# Side-chain swaps in an antibody Fv modelled against Sphingomonas phytoene synthase

Target, Sphingomonas phytoene synthase (possibly one domain): MFNIDDAMADVVLKARDPALAAIKLAWWREQLQALDVTPPPAEPRLRAVSDHLIRNGVSGEQVSALEDGWLGVLHRDFDSASARGLILFGLLAQLLGEQKTEFQDLGRAWARADLARRTGETEWLRQGERTRVRVRRRMRPLTALAALALRDEERGFPLEPERTPGRSWALLRHRVSGRL

Starting Fv: VH: EVKLHQSGAELVNPGASVKISCKAPGYTSTTPTMEWVKQRPGHGLEWIGEINVSFDYTNYNEKFKDKATFTADTSSNTAYMQLSSLTSDDSAVYYCAKRYIMYWGQGTTVTVSS VL: DIELTQSPSSMYASLGERVTITCKASQDIIFFFNWFQQKPGKSPKTLIYHSSKLADGVPSRFSGSGSGQDYSLIISSLEFEDMGIYYCLQYWKKPRTFGGGTKLELK

The two are predicted to dock like this:
Amino acid sequence: MFNIDDAMADVVLKARDPALAAIKLAWWREQLQALDVTPPPAEPRLRAVSDHLIRNGVSGEQVSALEDGWLGVLHRDFDSASARGLILFGLLAQLLGEQKTEFQDLGRAWARADLARRTGETEWLRQGERTRVRVRRRMRPLTALAALALRDEERGFPLEPERTPGRSWALLRHRVSGRL
Amino acid sequence: EVKLHQSGAELVNPGASVKISCKAPGYTSTTPTMEWVKQRPGHGLEWIGEINVSFDYTNYNEKFKDKATFTADTSSNTAYMQLSSLTSDDSAVYYCAKRYIMYWGQGTTVTVSS
Amino acid sequence: DIELTQSPSSMYASLGERVTITCKASQDIIFFFNWFQQKPGKSPKTLIYHSSKLADGVPSRFSGSGSGQDYSLIISSLEFEDMGIYYCLQYWKKPRTFGGGTKLELK
Repeated sequence: MFNIDDAMADVVLKARDPALAAIKLAWWREQLQALDVTPPPAEPRLRAVSDHLIRNGVSGEQVSALEDGWLGVLHRDFDSASARGLILFGLLAQLLGEQKTEFQDLGRAWARADLARRTGETEWLRQGERTRVRVRRRMRPLTALAALALRDEERGFPLEPERTPGRSWALLRHRVSGRL
Repeated sequence: EVKLHQSGAELVNPGASVKISCKAPGYTSTTPTMEWVKQRPGHGLEWIGEINVSFDYTNYNEKFKDKATFTADTSSNTAYMQLSSLTSDDSAVYYCAKRYIMYWGQGTTVTVSS
Repeated sequence: DIELTQSPSSMYASLGERVTITCKASQDIIFFFNWFQQKPGKSPKTLIYHSSKLADGVPSRFSGSGSGQDYSLIISSLEFEDMGIYYCLQYWKKPRTFGGGTKLELK
């Protein structure tokens, strides 16, 4: 799933032409939607979605919703751009048998911080709604990404370097307590 | 093939609210986004907004953000639109549609009495 | 908001005639564009999506073309069943917007 999101990120963030980026995003959407009715093509990432996600009750149509998030990035629509994280976290919660909506705010926070780190642009990193939640142990690997995102939101720019003791301590604290 | 079924026609008083349903019968629990469209006689079509039924995630046209509220019941794959503070301008046919290659519902006529 | 200007607003045409309906956007919409047909008392039916792709079950006499701001729906040989109102839609940016419609009537 993150491989598909990274493919769309490369289309959008490395593109010199927004029109071409949008056409390539539409191609990914159409290929993902087609997985619900046809066998996957030779493309390795589409095969992985078919083999690991479709088989486990996640539809290609659901994954294709990531296109709307990345179009939001192209249009600088901040609500749609952060919804990319809501979609990703919701799909991963579904795969783990959790409630899809429980992690919406955490997903949005992750997507804002992810965009800020990928682009270096301050406008993506905005204080959002804060959800106080204690996370079950099996969800903590996913929500650890949100723990780092919430830390980035609180600290602001310049963004903390990746492998600092402070980030490692935040991950350890979340892994042990489940609190955000 | 997705076939959308909407709730029946409504006759309502000014200032009241109405709730329209849109259900995709069958096994369409994987349909993530439902769009809503208004059609007034002689005034064409207006996009009201959308809801992702799978995640209860909404986008509204700014013109309708204080008029329409979208909800969904993911267990029944049913989307709802509530229209509030009704006026004569809200008298229209309202459609739900599946996103992109739009498969339209049959429409729901709302008439606001004068 | 992206405005779509549809032309003509109404027209009469004969059976077998080639019909062209145009839709002009206020800005580039990069092929994120649909055409719909609506018959009296019926819901709209999608004819063309993504500017030029024919929807399932739609006769091949319908075609779509265009780029940038200028898009066209073409009926190569008009048939009796083609009467109705035709609408264009852009879904490039939110809010989604529709053209004002073109009423097509037979002579």

The site was largely helical. VH F55 lay against the target's L86, I87, G90 and L91, while VH Y100 hydrogen-bonded to E67. VL covered A19, A22, I23 and H75 and formed salt bridges with E30 and D68.

Nothing was tested in the laboratory, so all structures and binding effects are computed predictions. Binder residues are labelled VH or VL and numbered sequentially along each chain; unlabelled residues are the target's. Each candidate was compared with the parent, the best design up to that point.

## VH Y100S and VL F32Y

Swapping Y to S at VH position 100 and F to Y at VL position 32 improved the modelled interface. VH Y100 had touched R29 and bonded to E67, whereas serine made no lasting contact. VL Y32 kept phenylalanine's contact with A22, reached L71, and hydrogen-bonded to E67 and the A22 backbone. Its hydroxyl plausibly took over at E67, though neither swap was tested alone here. Both were carried forward.

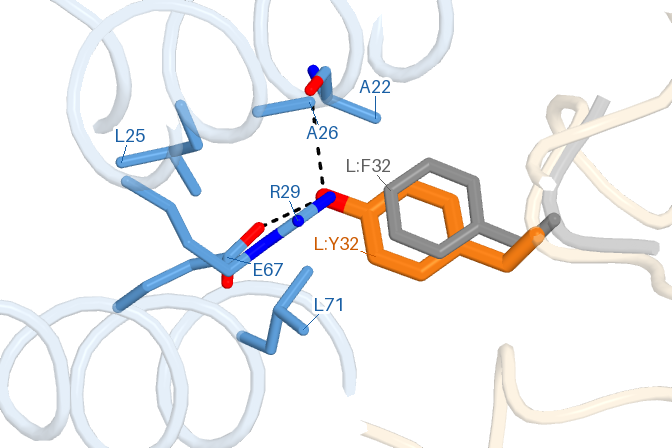
VL F32Y near A22, E67 and L71, with the old side chain gray, the new one orange and target residues blue. Each close-up shows one of several predicted models, with close polar atoms joined by dashes; the text counts only contacts that most of the models share.

## VL Y32K and W92L

With Y to K at VL position 32 and W to L at VL position 92, predicted affinity fell sharply. The model could not place the Fv reliably. The swaps removed the rings lying against A22, L71 and H75, which may have left that surface poorly covered.

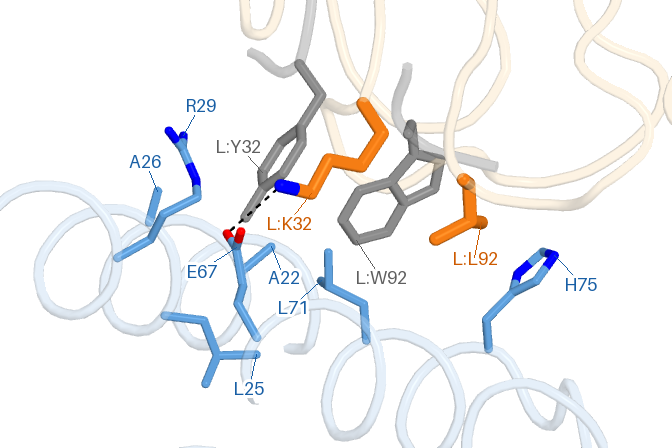
VL Y32K and W92L beside A22, E67, L71 and H75.

## VH P32A and VL W92F

The candidate with P to A at VH position 32 and W to F at VL position 92 was predicted to bind better. Alanine kept the E61 contact but left Q62. Phenylalanine retained A22, H75 and the backbone hydrogen bond to H75, so a smaller ring seemed sufficient. Elsewhere, VH Y57 gained a hydrogen bond to D79 and VH K98 a salt bridge with E61. The pair, whose effects were not separated, entered the parent.

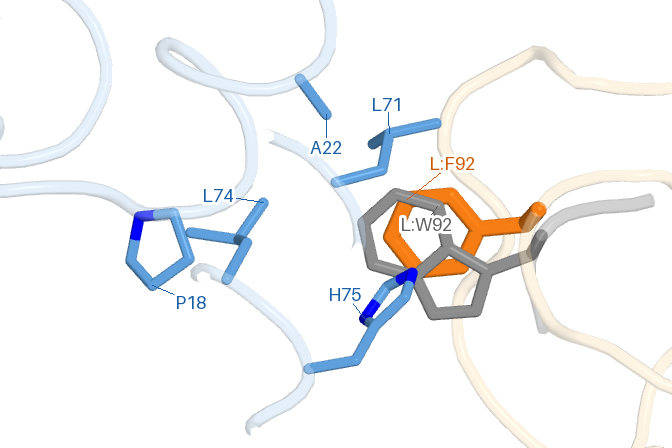
VL W92F beside A22, L71 and H75.

## VH R99H

Changing R to H at VH position 99 lowered predicted affinity. Arginine had rested against Q33, while histidine touched E61 instead. Being shorter and mostly uncharged, histidine probably suited this acidic neighborhood less well.

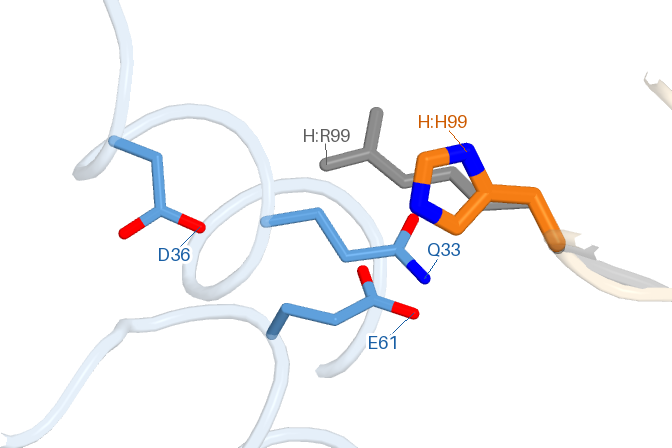
VH R99H near Q33, D36 and E61.

## VL F31H and K93W

Swaps of F to H at VL position 31 and K to W at VL position 93 gave a much weaker expected binder. The Fv adopted a different pose. Histidine lost phenylalanine's hydrophobic contact with I23, and tryptophan lay against L86, G90 and Q104, whereas lysine had met H75. Either swap could have prompted the move.

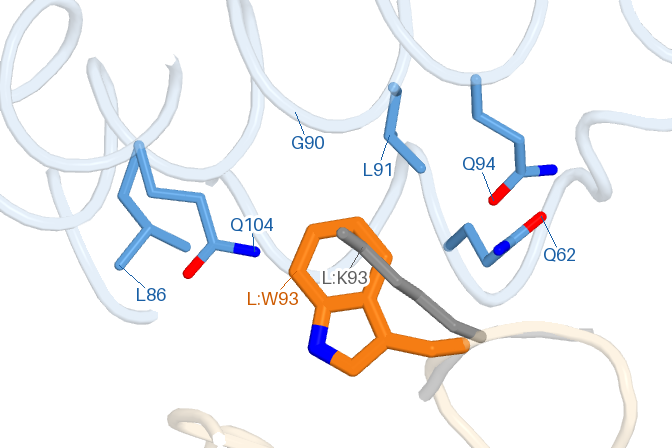
VL K93W near L86, G90 and Q104, with the old binder laid onto the new pose.

## VH R99N and VL K93H

The modelled interface deteriorated greatly with R to N at VH position 99 and K to H at VL position 93. Asparagine only grazed Q33 and E61, while histidine preserved the H75 contact. These modest changes did not explain the size of the loss, although both swaps removed positive charge facing a site rich in acids.

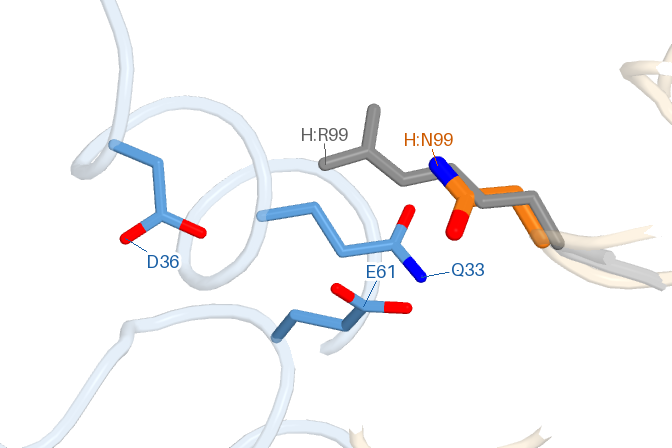
VH R99N near Q33, D36 and E61.

## VH Y57T and R99S

Y to T at VH position 57, with R to S at VH position 99, was predicted to bind far worse. No dependable arrangement of the complex emerged. The short replacements probably could not reach as tyrosine had to D79, A83 and L86, or as arginine had to Q33.

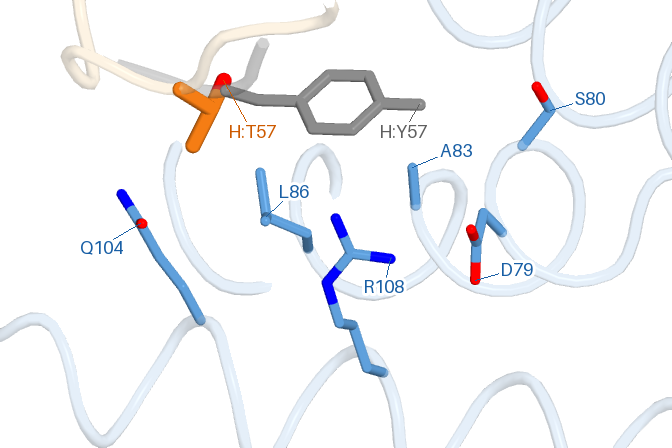
VH Y57T near D79, A83 and L86.

## VH F55V

Predicted affinity rose with F to V at VH position 55. Valine kept L86, I87 and G90 but gave up L91, K100 and a backbone hydrogen bond to Q104. New backbone hydrogen bonds joined VH S54 to K100 and VH A32 to E61. The compact side chain may have let the neighboring loops settle against the target. This candidate became the parent.

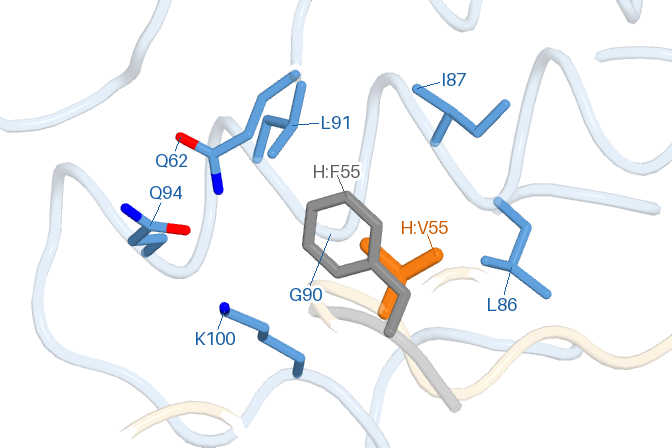
VH F55V beside L86, I87, G90 and L91.

## VH V55F and VL Y32F

Reverting V to F at VH position 55 and Y to F at VL position 32 produced a far weaker expected binder. The backbone bonds gained with valine disappeared. VL F32 still touched A22 and L71 but lacked tyrosine's hydrogen bonds to E67 and the backbone of A22 and, in this parent, A26. The loss exceeded valine's earlier gain, suggesting that the hydroxyl mattered too.

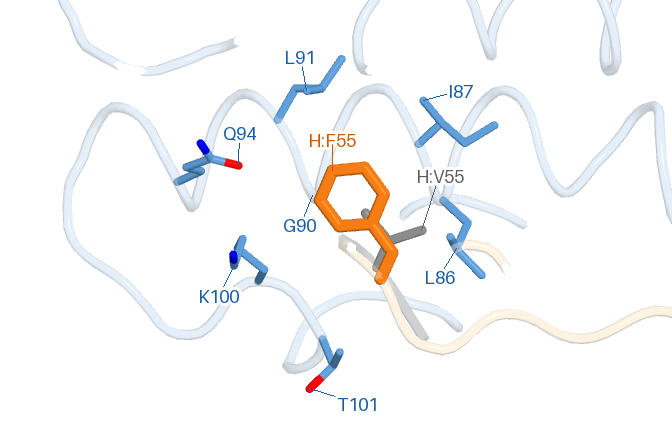
VH V55F beside I87, G90, L91 and K100.

## VH Y57R and R99F

With Y to R at VH position 57 and R to F at VH position 99, the modelled interface deteriorated. VH R57 formed a salt bridge with D79 but lost L86 and approached the like-charged R108. VH F99 touched Q33 and E61 but could not keep the salt bridge that arginine made with E61 in this parent. The new charge pair apparently did not offset these costs.

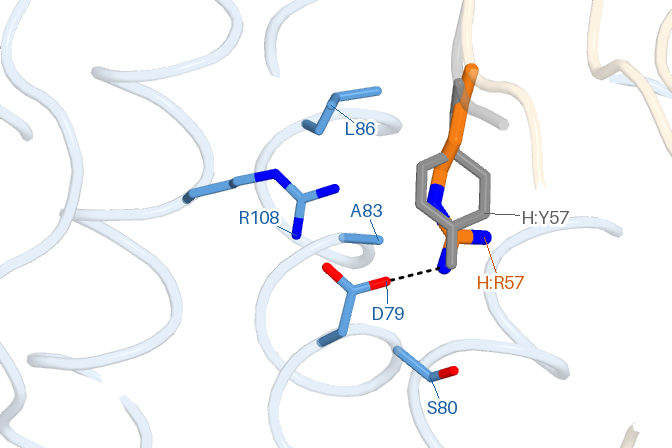
VH Y57R near D79, A83, L86 and R108.

## VH S29L and V55L

S to L at VH position 29 and V to L at VH position 55 reduced predicted affinity. Serine's hydrogen bonds to D36 and E61 gave way to faint contact with S59 and Q62. VH L55 reached K100 and Q104, as phenylalanine had, and the backbone bond from VH A32 to E61 was again absent. Lost polarity at the first position or added bulk at the second could have been responsible.

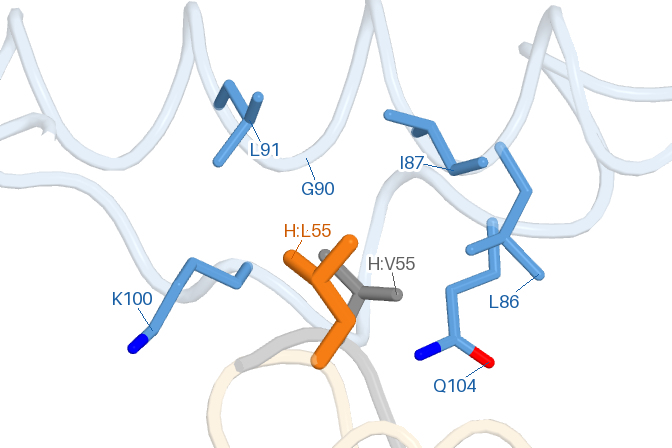
VH V55L beside L86, I87, G90 and K100.

## VH N52K and VL K94L

The candidate carrying N to K at VH position 52 and K to L at VL position 94 was predicted to bind much worse. Its placement on the target was uncertain. Leucine could not maintain the salt bridge with D68, and lysine may have fitted poorly where asparagine had only brushed A65 and I87.

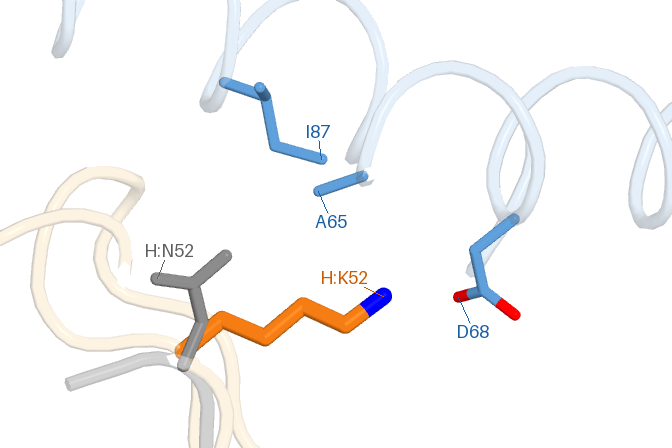
VH N52K near A65, D68 and I87, with the variant laid onto the earlier design's pose.

## VH T30Y and A32H

A weaker binder was expected from T to Y at VH position 30 and A to H at VH position 32. Tyrosine lost threonine's Q62 contact and backbone bond to S59. Histidine touched E61 and A65 but lacked alanine's backbone bond to E61, and VH S29 lost its hydrogen bonds. The larger side chains may have displaced the loop.

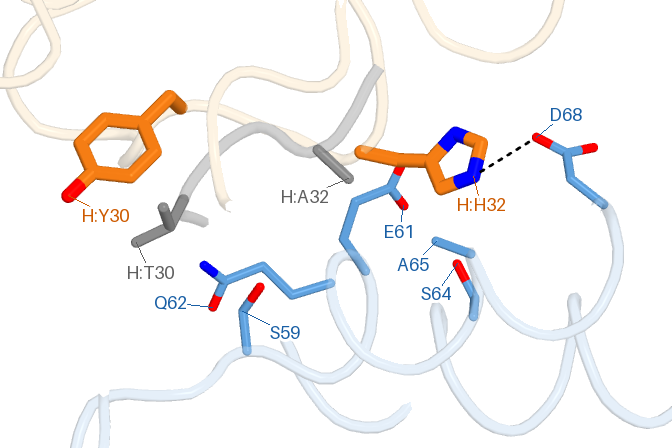
VH T30Y and A32H near S59, E61, Q62 and A65.

## VH A32P and VL I30V

Predicted affinity was essentially unchanged by A to P at VH position 32 and I to V at VL position 30. Valine covered A19, A22 and I23 as isoleucine had. Proline traded E61 for Q62, and VH S29 lost its bonds, perhaps offset by new contacts of VH T30 with S59 and VH T31 with E61. The parent was retained.

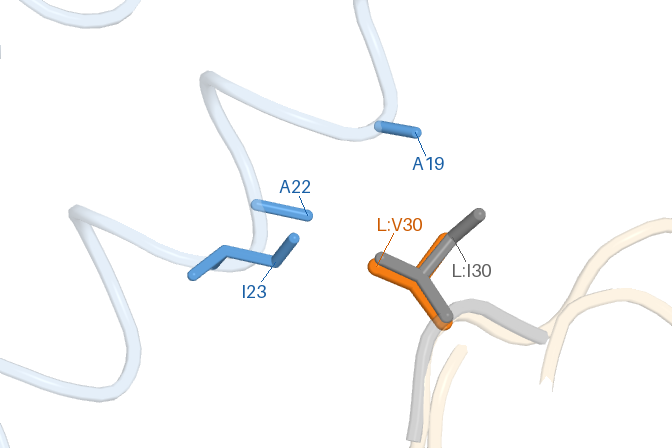
VL I30V beside A19, A22 and I23.

## VH T30K and VL Y32F

Swapping T to K at VH position 30 and Y to F at VL position 32 made the modelled interface deteriorate markedly. Lysine preserved the S59 and Q62 contacts and added a bond to the G57 backbone. Phenylalanine again lost the hydrogen bonds to E67, A22 and A26, making the missing hydroxyl the likelier cause.

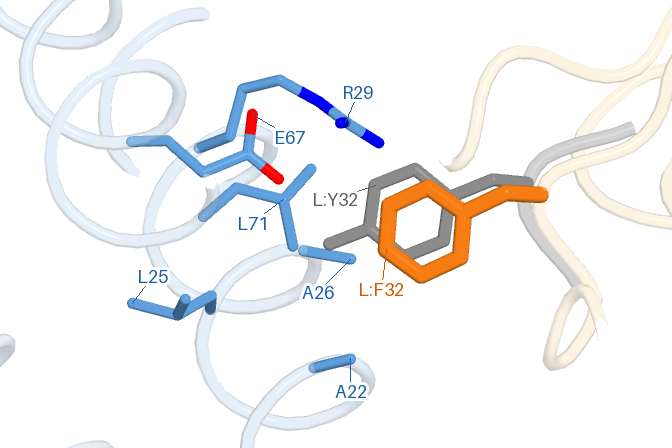
VL Y32F beside A22, A26, E67 and L71.

## VH Y57D and VL Y32K

Predicted affinity fell steeply with Y to D at VH position 57 and Y to K at VL position 32. The model found no convincing binding geometry. Both tyrosines had combined nonpolar contact with hydrogen bonding. Aspartate might have repelled D79, and lysine offered no ring for A22 and L71.

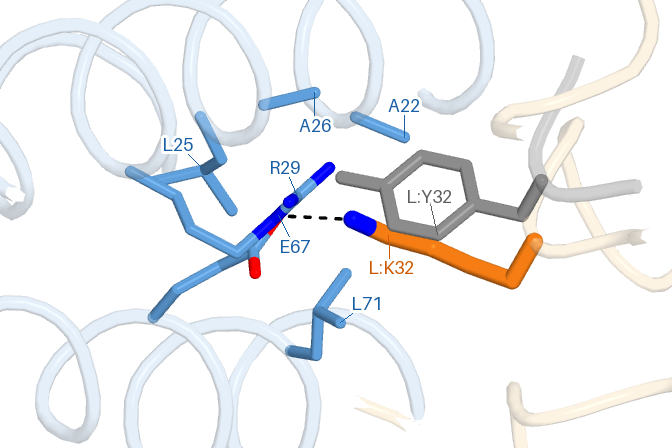
VL Y32K beside A22, A26, E67 and L71.

## The best design and what the target favors

The best design carried VH P32A, F55V and Y100S with VL F32Y and W92F. It was predicted to bind far better than the starting Fv, with moderate confidence in the modelled interface.

Final Fv: VH: EVKLHQSGAELVNPGASVKISCKAPGYTSTTATMEWVKQRPGHGLEWIGEINVSVDYTNYNEKFKDKATFTADTSSNTAYMQLSSLTSDDSAVYYCAKRSIMYWGQGTTVTVSS VL: DIELTQSPSSMYASLGERVTITCKASQDIIFYFNWFQQKPGKSPKTLIYHSSKLADGVPSRFSGSGSGQDYSLIISSLEFEDMGIYYCLQYFKKPRTFGGGTKLELK

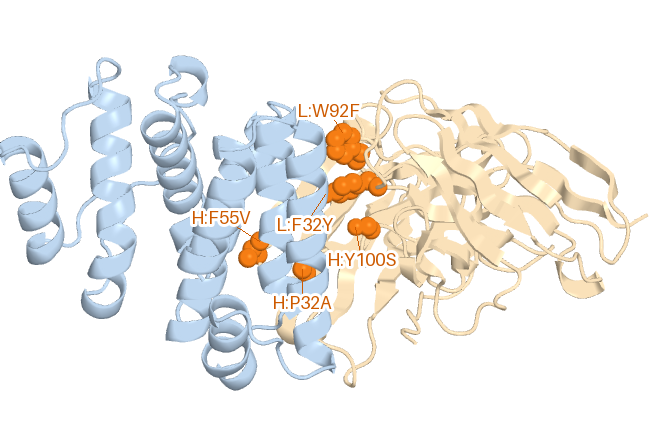
The final complex, with the target pale blue, the binder pale orange and side chains that differ from the start as orange spheres.

The predictions favored tyrosine at VL 32, covering A22 and L71 while bonding to E67 and the helix backbone, and at VH 57, spanning D79, A83 and L86. They favored a compact hydrophobe at VH 55 against L86, I87 and G90, and arginine at VH 99 near Q33 and E61, the two choices supported by single swaps. Evidence from paired swaps was also consistent with hydrophobes at VL 30, 31 and 92, lysines at VL 93 and 94 facing H75 and D68, and small residues at VH 29, 30 and 32.

The predictions argued against replacing either tyrosine, enlarging VH 55, crowding the VH loop beside E61, or removing positive charges that faced the target's acidic residues.